Engineer: The target is a bacterial Xcc1710-like domain-containing protein: MKLHADRAEGVNVIHACEPGSVSVNGVAYTHSILIPPTGPVQPWEPAALADLTEAHFAPLVAARPEVVVFGSGTTLRFPPPAVLRELMGARIGVESMDTAAACRTFNILVGEGRQVWAALLIGR

The starting design is a 79-residue minibinder: QDNYTLTFLARRTVTTKLGNTWTIDKYLLDFEGEKYPQRKVQNGKDAFPIIPGSPEEQSTDPDAVAERILKRLNKFEEQ

Where does it sit?

Analyst: Binder L29, F31 and Y36 cover a patch formed by target P81, A82, R85 and M88. Binder strand 4 runs past target E95, and the binder's helix reaches target I108. All structures and binding effects here are computed, with no experimental test.

Engineer: Take binder D to H at position 2, Y to D at 36 and P to L at 49.

Analyst: The old residues touch target A82, M88, and E95 with T105, respectively. The mutant ranks far worse, with no reliable pose. Placing a charge beside target M88 may contribute.

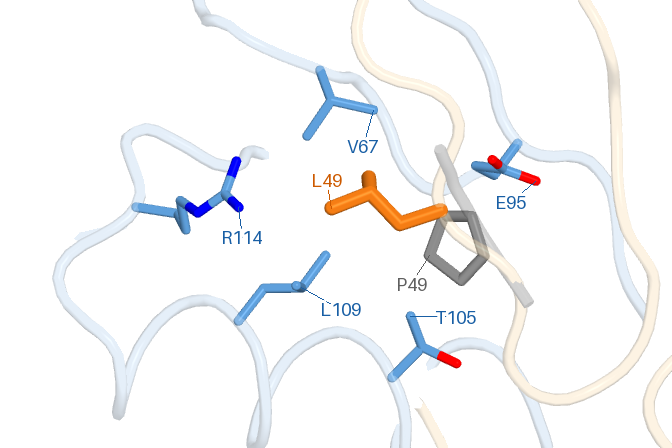
P to L at position 49 near target E95 and T105, with the old side chain gray, the new orange and target residues blue. Dashes in these pictures mark polar contacts in a single prediction; a bond that most other predictions lack is treated as absent in the text.

Engineer: What about L to S at position 29 and Y to Q at 36?

Analyst: Both strand residues contact target M88, and the leucine also meets P81. Predicted affinity falls sharply, and no convincing complex forms. Smaller polar groups probably cover this greasy patch poorly.

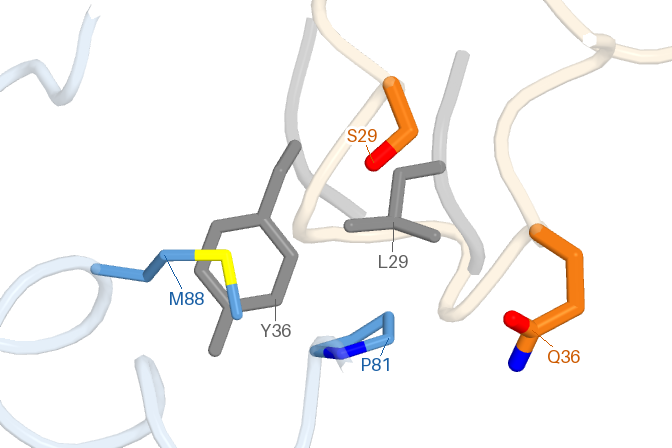
L to S at position 29 and Y to Q at 36, beside target P81 and M88.

Engineer: And T to K at position 13 with F to M at 48?

Analyst: Binder T13 has no stable contact, while F48, on strand 4, grazes target E95. The mutant ranks better and becomes the incumbent. Binder K13 stays free, but M48 meets target L76, and a shifted pose brings binder R72 against target I108 and L109. Flexible methionine may fit more easily, though neither substitution is isolated.

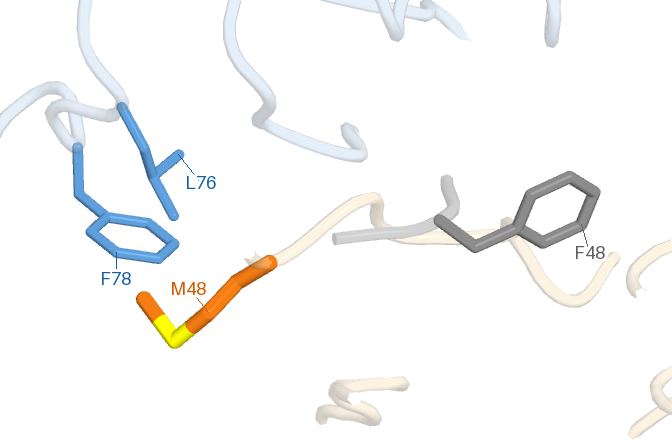
F to M at position 48 near target L76 and F78, with the old binder overlaid on the new pose.

Engineer: Consider L to V at position 29, F to D at 31 and P to M at 52.

Analyst: Binder L29 and F31 cover the target's P81 patch, and loop residue P52 rests on target E95. The combination is computed to be very unfavorable, leaving the pose uncertain. Trading an aromatic ring for a carboxylate is one plausible cause.

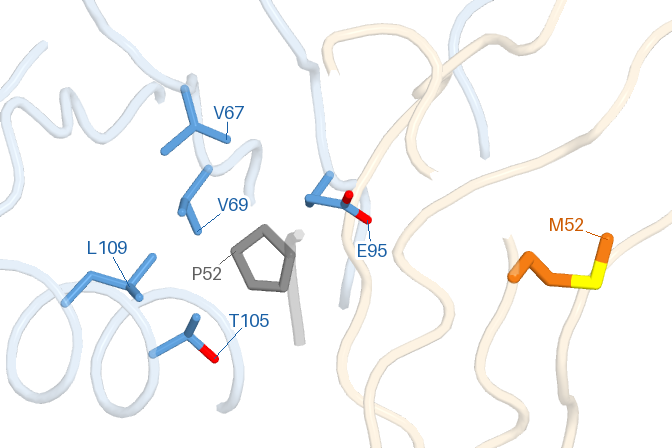
P to M at position 52, overlaid on the earlier pose near target V67 and E95.

Engineer: What of P to N at position 52 and Q to D at 79?

Analyst: The proline contacts target E95, and the terminal glutamine target R104. This pair is expected to hurt badly. No dependable pose emerges; perhaps the loop needs proline's rigidity.

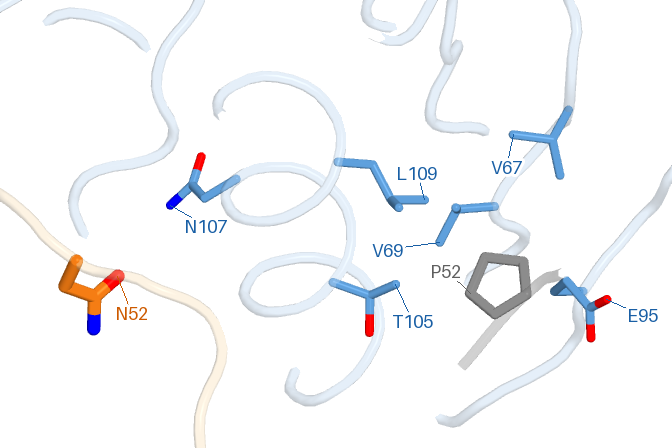
P to N at position 52, overlaid on the earlier pose near target V67, V69 and E95.

Engineer: Suppose F to L at position 31 and M to F at 48.

Analyst: Binder F31 spans target P81, A82, R85 and M88, while binder M48 touches target L76. The mutant ranks worse. In a shifted pose, the leucine keeps only target A82 and R85, and the phenylalanine merely brushes the target. Either loss of packing could be responsible.

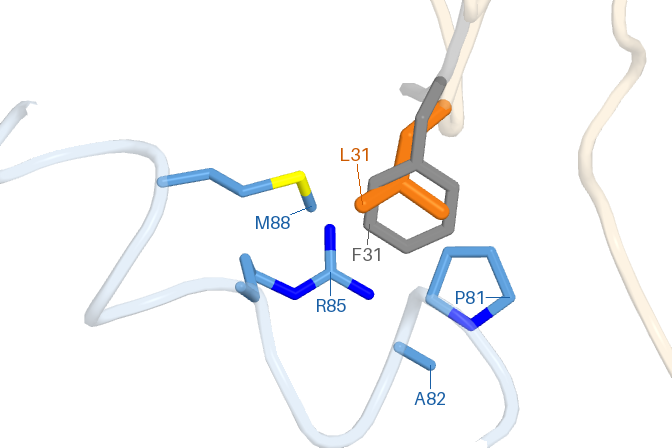
F to L at position 31, beside target P81, A82, R85 and M88.

Engineer: How about I to V at position 50 and K to L at 75?

Analyst: The isoleucine skims target E95 and T105, and the helical lysine lies against target I108. Predicted affinity falls steeply. With no credible pose, the contacts cannot say why.

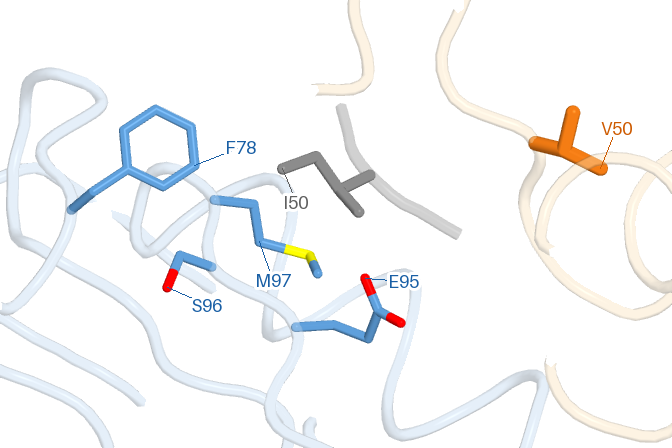
I to V at position 50, overlaid on the earlier pose near target E95 and S96.

Engineer: And T to D at position 60?

Analyst: This loop threonine makes no lasting target contact. The ranking is essentially unchanged, so the incumbent stays. The pose shifts, but the aspartate also stays off the target, which may explain the tolerance.

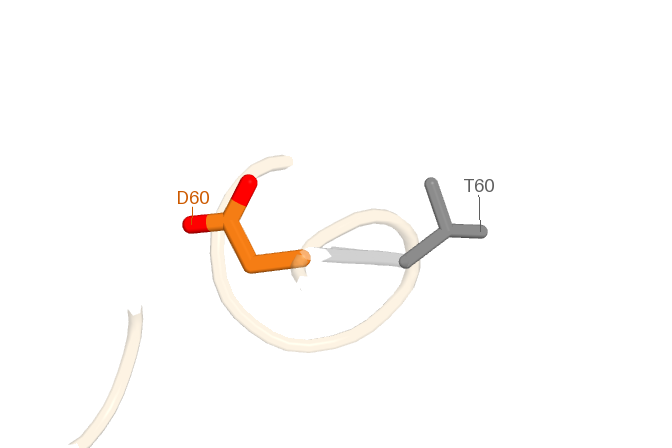
T to D at position 60, with no target residue close enough to draw.

Engineer: Take F to G at position 31 and P to W at 52.

Analyst: The ring covers the target's P81 patch, and the proline meets target E95. The mutant ranks far worse and cannot be placed reliably. Glycine presumably leaves the patch bare, while tryptophan may crowd the loop.

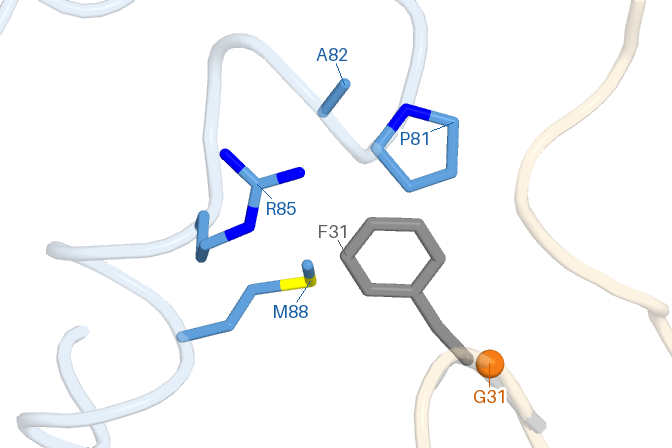
F to G at position 31, overlaid on the earlier pose near target P81, A82, R85 and M88.

Engineer: What about F to D at position 31 and K to F at 40?

Analyst: The ring sits on that same patch, and the strand 3 lysine on target F78. These substitutions are expected to hurt greatly, and the pose is unresolved. Even with target R85 nearby, aspartate probably cannot replace broad nonpolar packing.

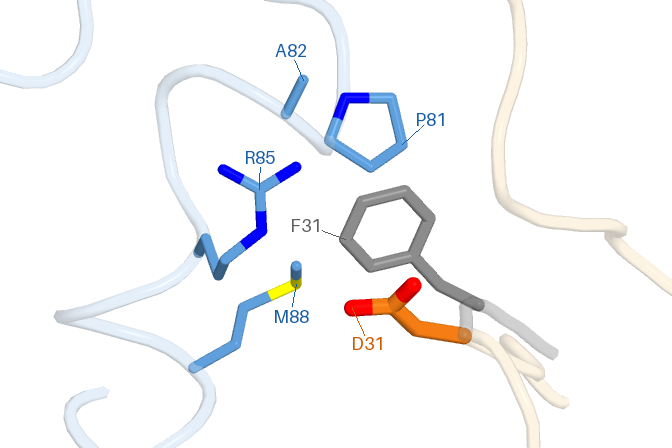
F to D at position 31, overlaid on the earlier pose near target P81, A82, R85 and M88.

Engineer: And Q to M at position 38?

Analyst: This strand 3 glutamine has no persistent target contact. Predicted affinity rises sharply, making this the incumbent. The methionine lies against target F78, which binder P49 also reaches as the pose shifts and binder K40 lets go. Binder M48 now meets target M97. A flexible nonpolar side chain likely suits the aromatic ring better than an amide does.

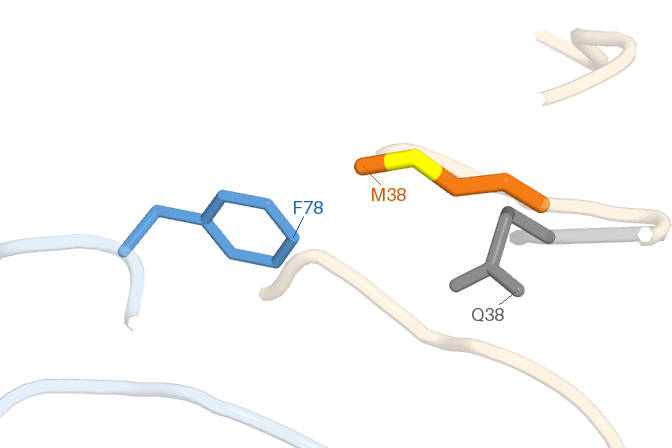
Q to M at position 38, beside target F78.

Engineer: Consider M to Y at position 48, G to E at 53 and Q to Y at 79.

Analyst: The methionine contacts target M97, the loop glycine grazes target R91 through G93, and the glutamine brushes target R104. The set is computed to be strongly unfavorable. The pose moves: binder Y48 meets target A101, binder Y79 meets target N107 and I108, and the glutamate finds no partner. Losing methionine's packing or glycine's flexibility might outweigh the new contacts.

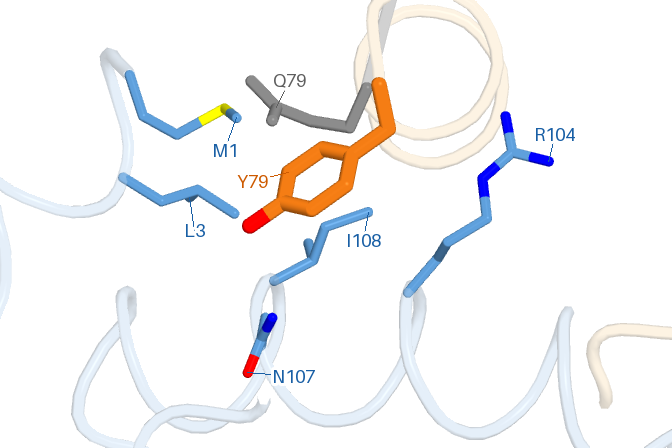
Q to Y at position 79, near target R104, N107 and I108.

Engineer: Suppose D to N at position 46, P to I at 49 and E to K at 57.

Analyst: The loop aspartate lies near target D98. The proline contacts target F78 and S96, with a backbone hydrogen bond to the latter. The loop glutamate pairs with target R114 but sits near target E95. The mutant ranks better and is carried forward. Binder I49 keeps the target F78 contact and the hydrogen bond, binder N46 grazes target A101, and binder K57 is free. Less repulsion between acids may outweigh the lost salt bridge, and isoleucine suits a strand, but the credit cannot be divided.

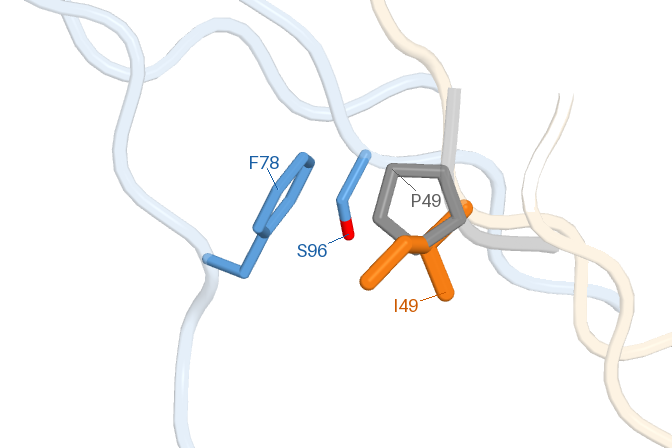
P to I at position 49, beside target F78 and S96.

Engineer: What of I to M at position 49?

Analyst: The isoleucine touches target F78 and bonds to the target's S96 backbone. Predicted affinity holds about level, and the incumbent remains. Methionine preserves both interactions, suggesting either nonpolar side chain serves.

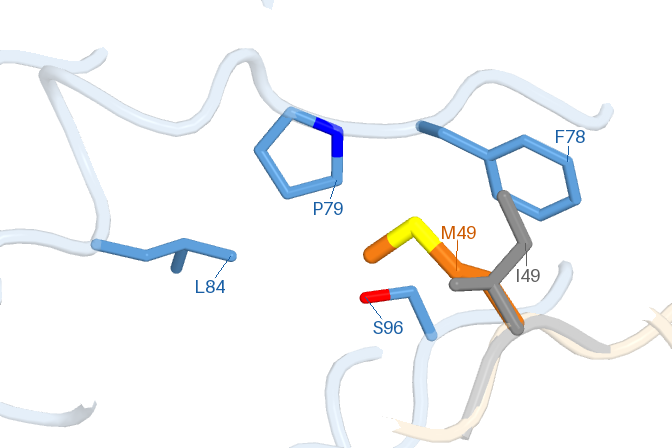
I to M at position 49, near target F78 and S96.

Engineer: Take Y to V at position 36 and F to W at 76.

Analyst: The tyrosine rests on target M88, and the helical phenylalanine on target A101 and R104. The mutant ranks about the same and is not kept. Valine scarcely reaches target M88, while tryptophan packs more widely and hydrogen-bonds to target T105 and the A101 backbone. A loss and a gain may cancel.

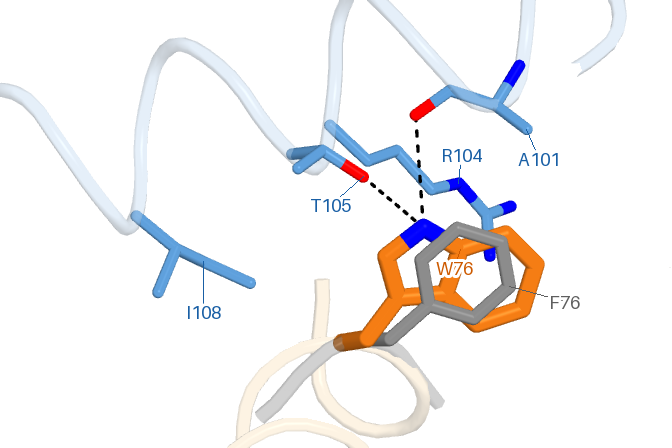
F to W at position 76, beside target A101, R104, T105 and I108.

Engineer: And F to L at position 31 alone?

Analyst: The ring still spans target P81, A82, R85 and M88. The substitution is computed to be roughly neutral, so phenylalanine stays. Leucine loses target M88, but binder L29 picks it up. This hints that position 48 caused the earlier paired mutant's decline, although the background differs.

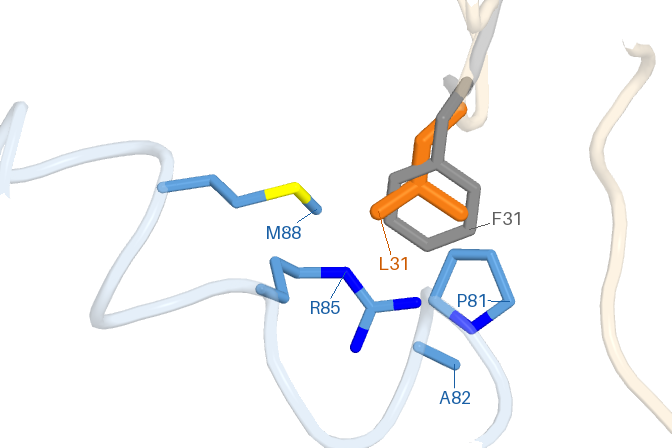
F to L at position 31, beside target P81, A82, R85 and M88.

Engineer: How about I to Y at position 50?

Analyst: This strand 4 isoleucine lies against target E95. Predicted affinity falls a long way. Tyrosine only skims target V94 and E95, and the pose shifts, separating binder R72 from target L109. The ring is probably too bulky here.

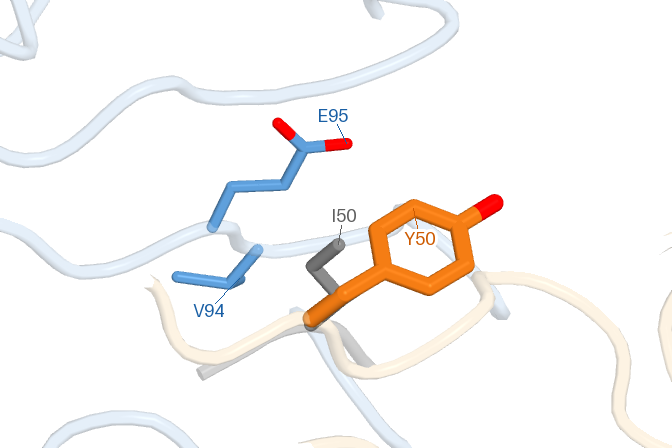
I to Y at position 50, beside target V94 and E95.

Engineer: Consider D to N at position 2, P to S at 55 and K to A at 75.

Analyst: The aspartate touches target P80, the proline grazes target R91, and the lysine contacts target I108 while forming a salt bridge with target E112. The mutant ranks far worse, without a trustworthy pose. Removing the lysine's reach and charge may contribute.

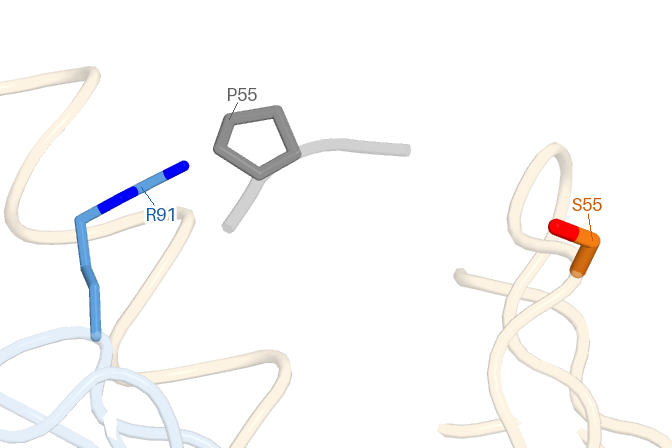
P to S at position 55, overlaid on the earlier pose near target R91.

Engineer: What about S to Y at position 54 and Q to Y at 79?

Analyst: The loop serine brushes target R91, and the glutamine rests on target R104 and I108. The pair is expected to hurt severely. Binder Y54 settles against target R91, but binder Y79 has no stable contact. Losing that terminal packing is a possible reason.

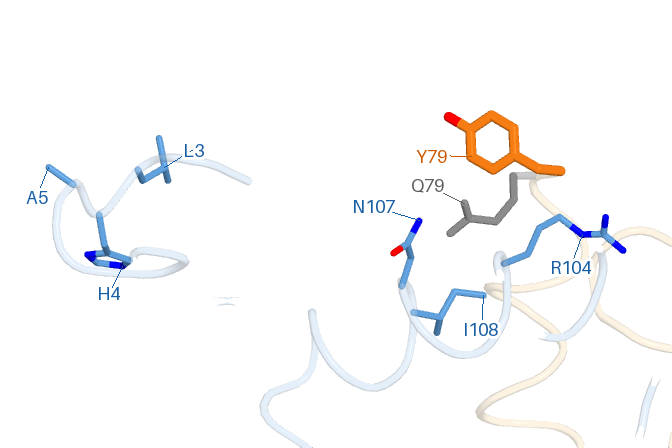
Q to Y at position 79, near target R104, N107 and I108.

Engineer: Which design is best overall?

Analyst: It carries T to K at position 13, Q to M at 38, D to N at 46, F to M at 48, P to I at 49 and E to K at 57. It ranks far better than the start, with a confidently predicted interface: QDNYTLTFLARRKVTTKLGNTWTIDKYLLDFEGEKYPMRKVQNGKNAMIIIPGSPEKQSTDPDAVAERILKRLNKFEEQ

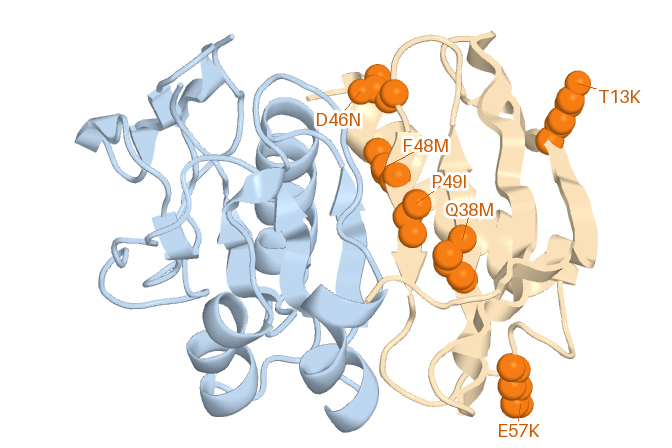
The final complex, with the target pale blue, the binder pale orange and side chains that differ from the start as orange spheres.

Engineer: What does this target want from a binder?

Analyst: The predictions favor nonpolar packing from binder positions 29, 31 and 36 around target P81 and M88, with binder E32 pairing with target R85. They favor methionine at 38, the clearest single gain, although its contact with target F78 is not evident in the final model.

On strand 4, they favor methionine at 48 against target M97, isoleucine or methionine at 49 against target F78, and isoleucine at 50, with backbone hydrogen bonds from binder 49 and 51 to target S96 and V94. Binder R72 and K75 pair with target E95 and E112 while resting on target I108, and an aromatic at 76 and glutamine at 79 cover target R104.

Avoid tyrosine at 50. More tentatively, since these come from combined substitutions, the predictions disfavor small polar residues or glycine over the target's P81 patch, acids near target D98 and E95, and replacing binder P52, K75 or Q79.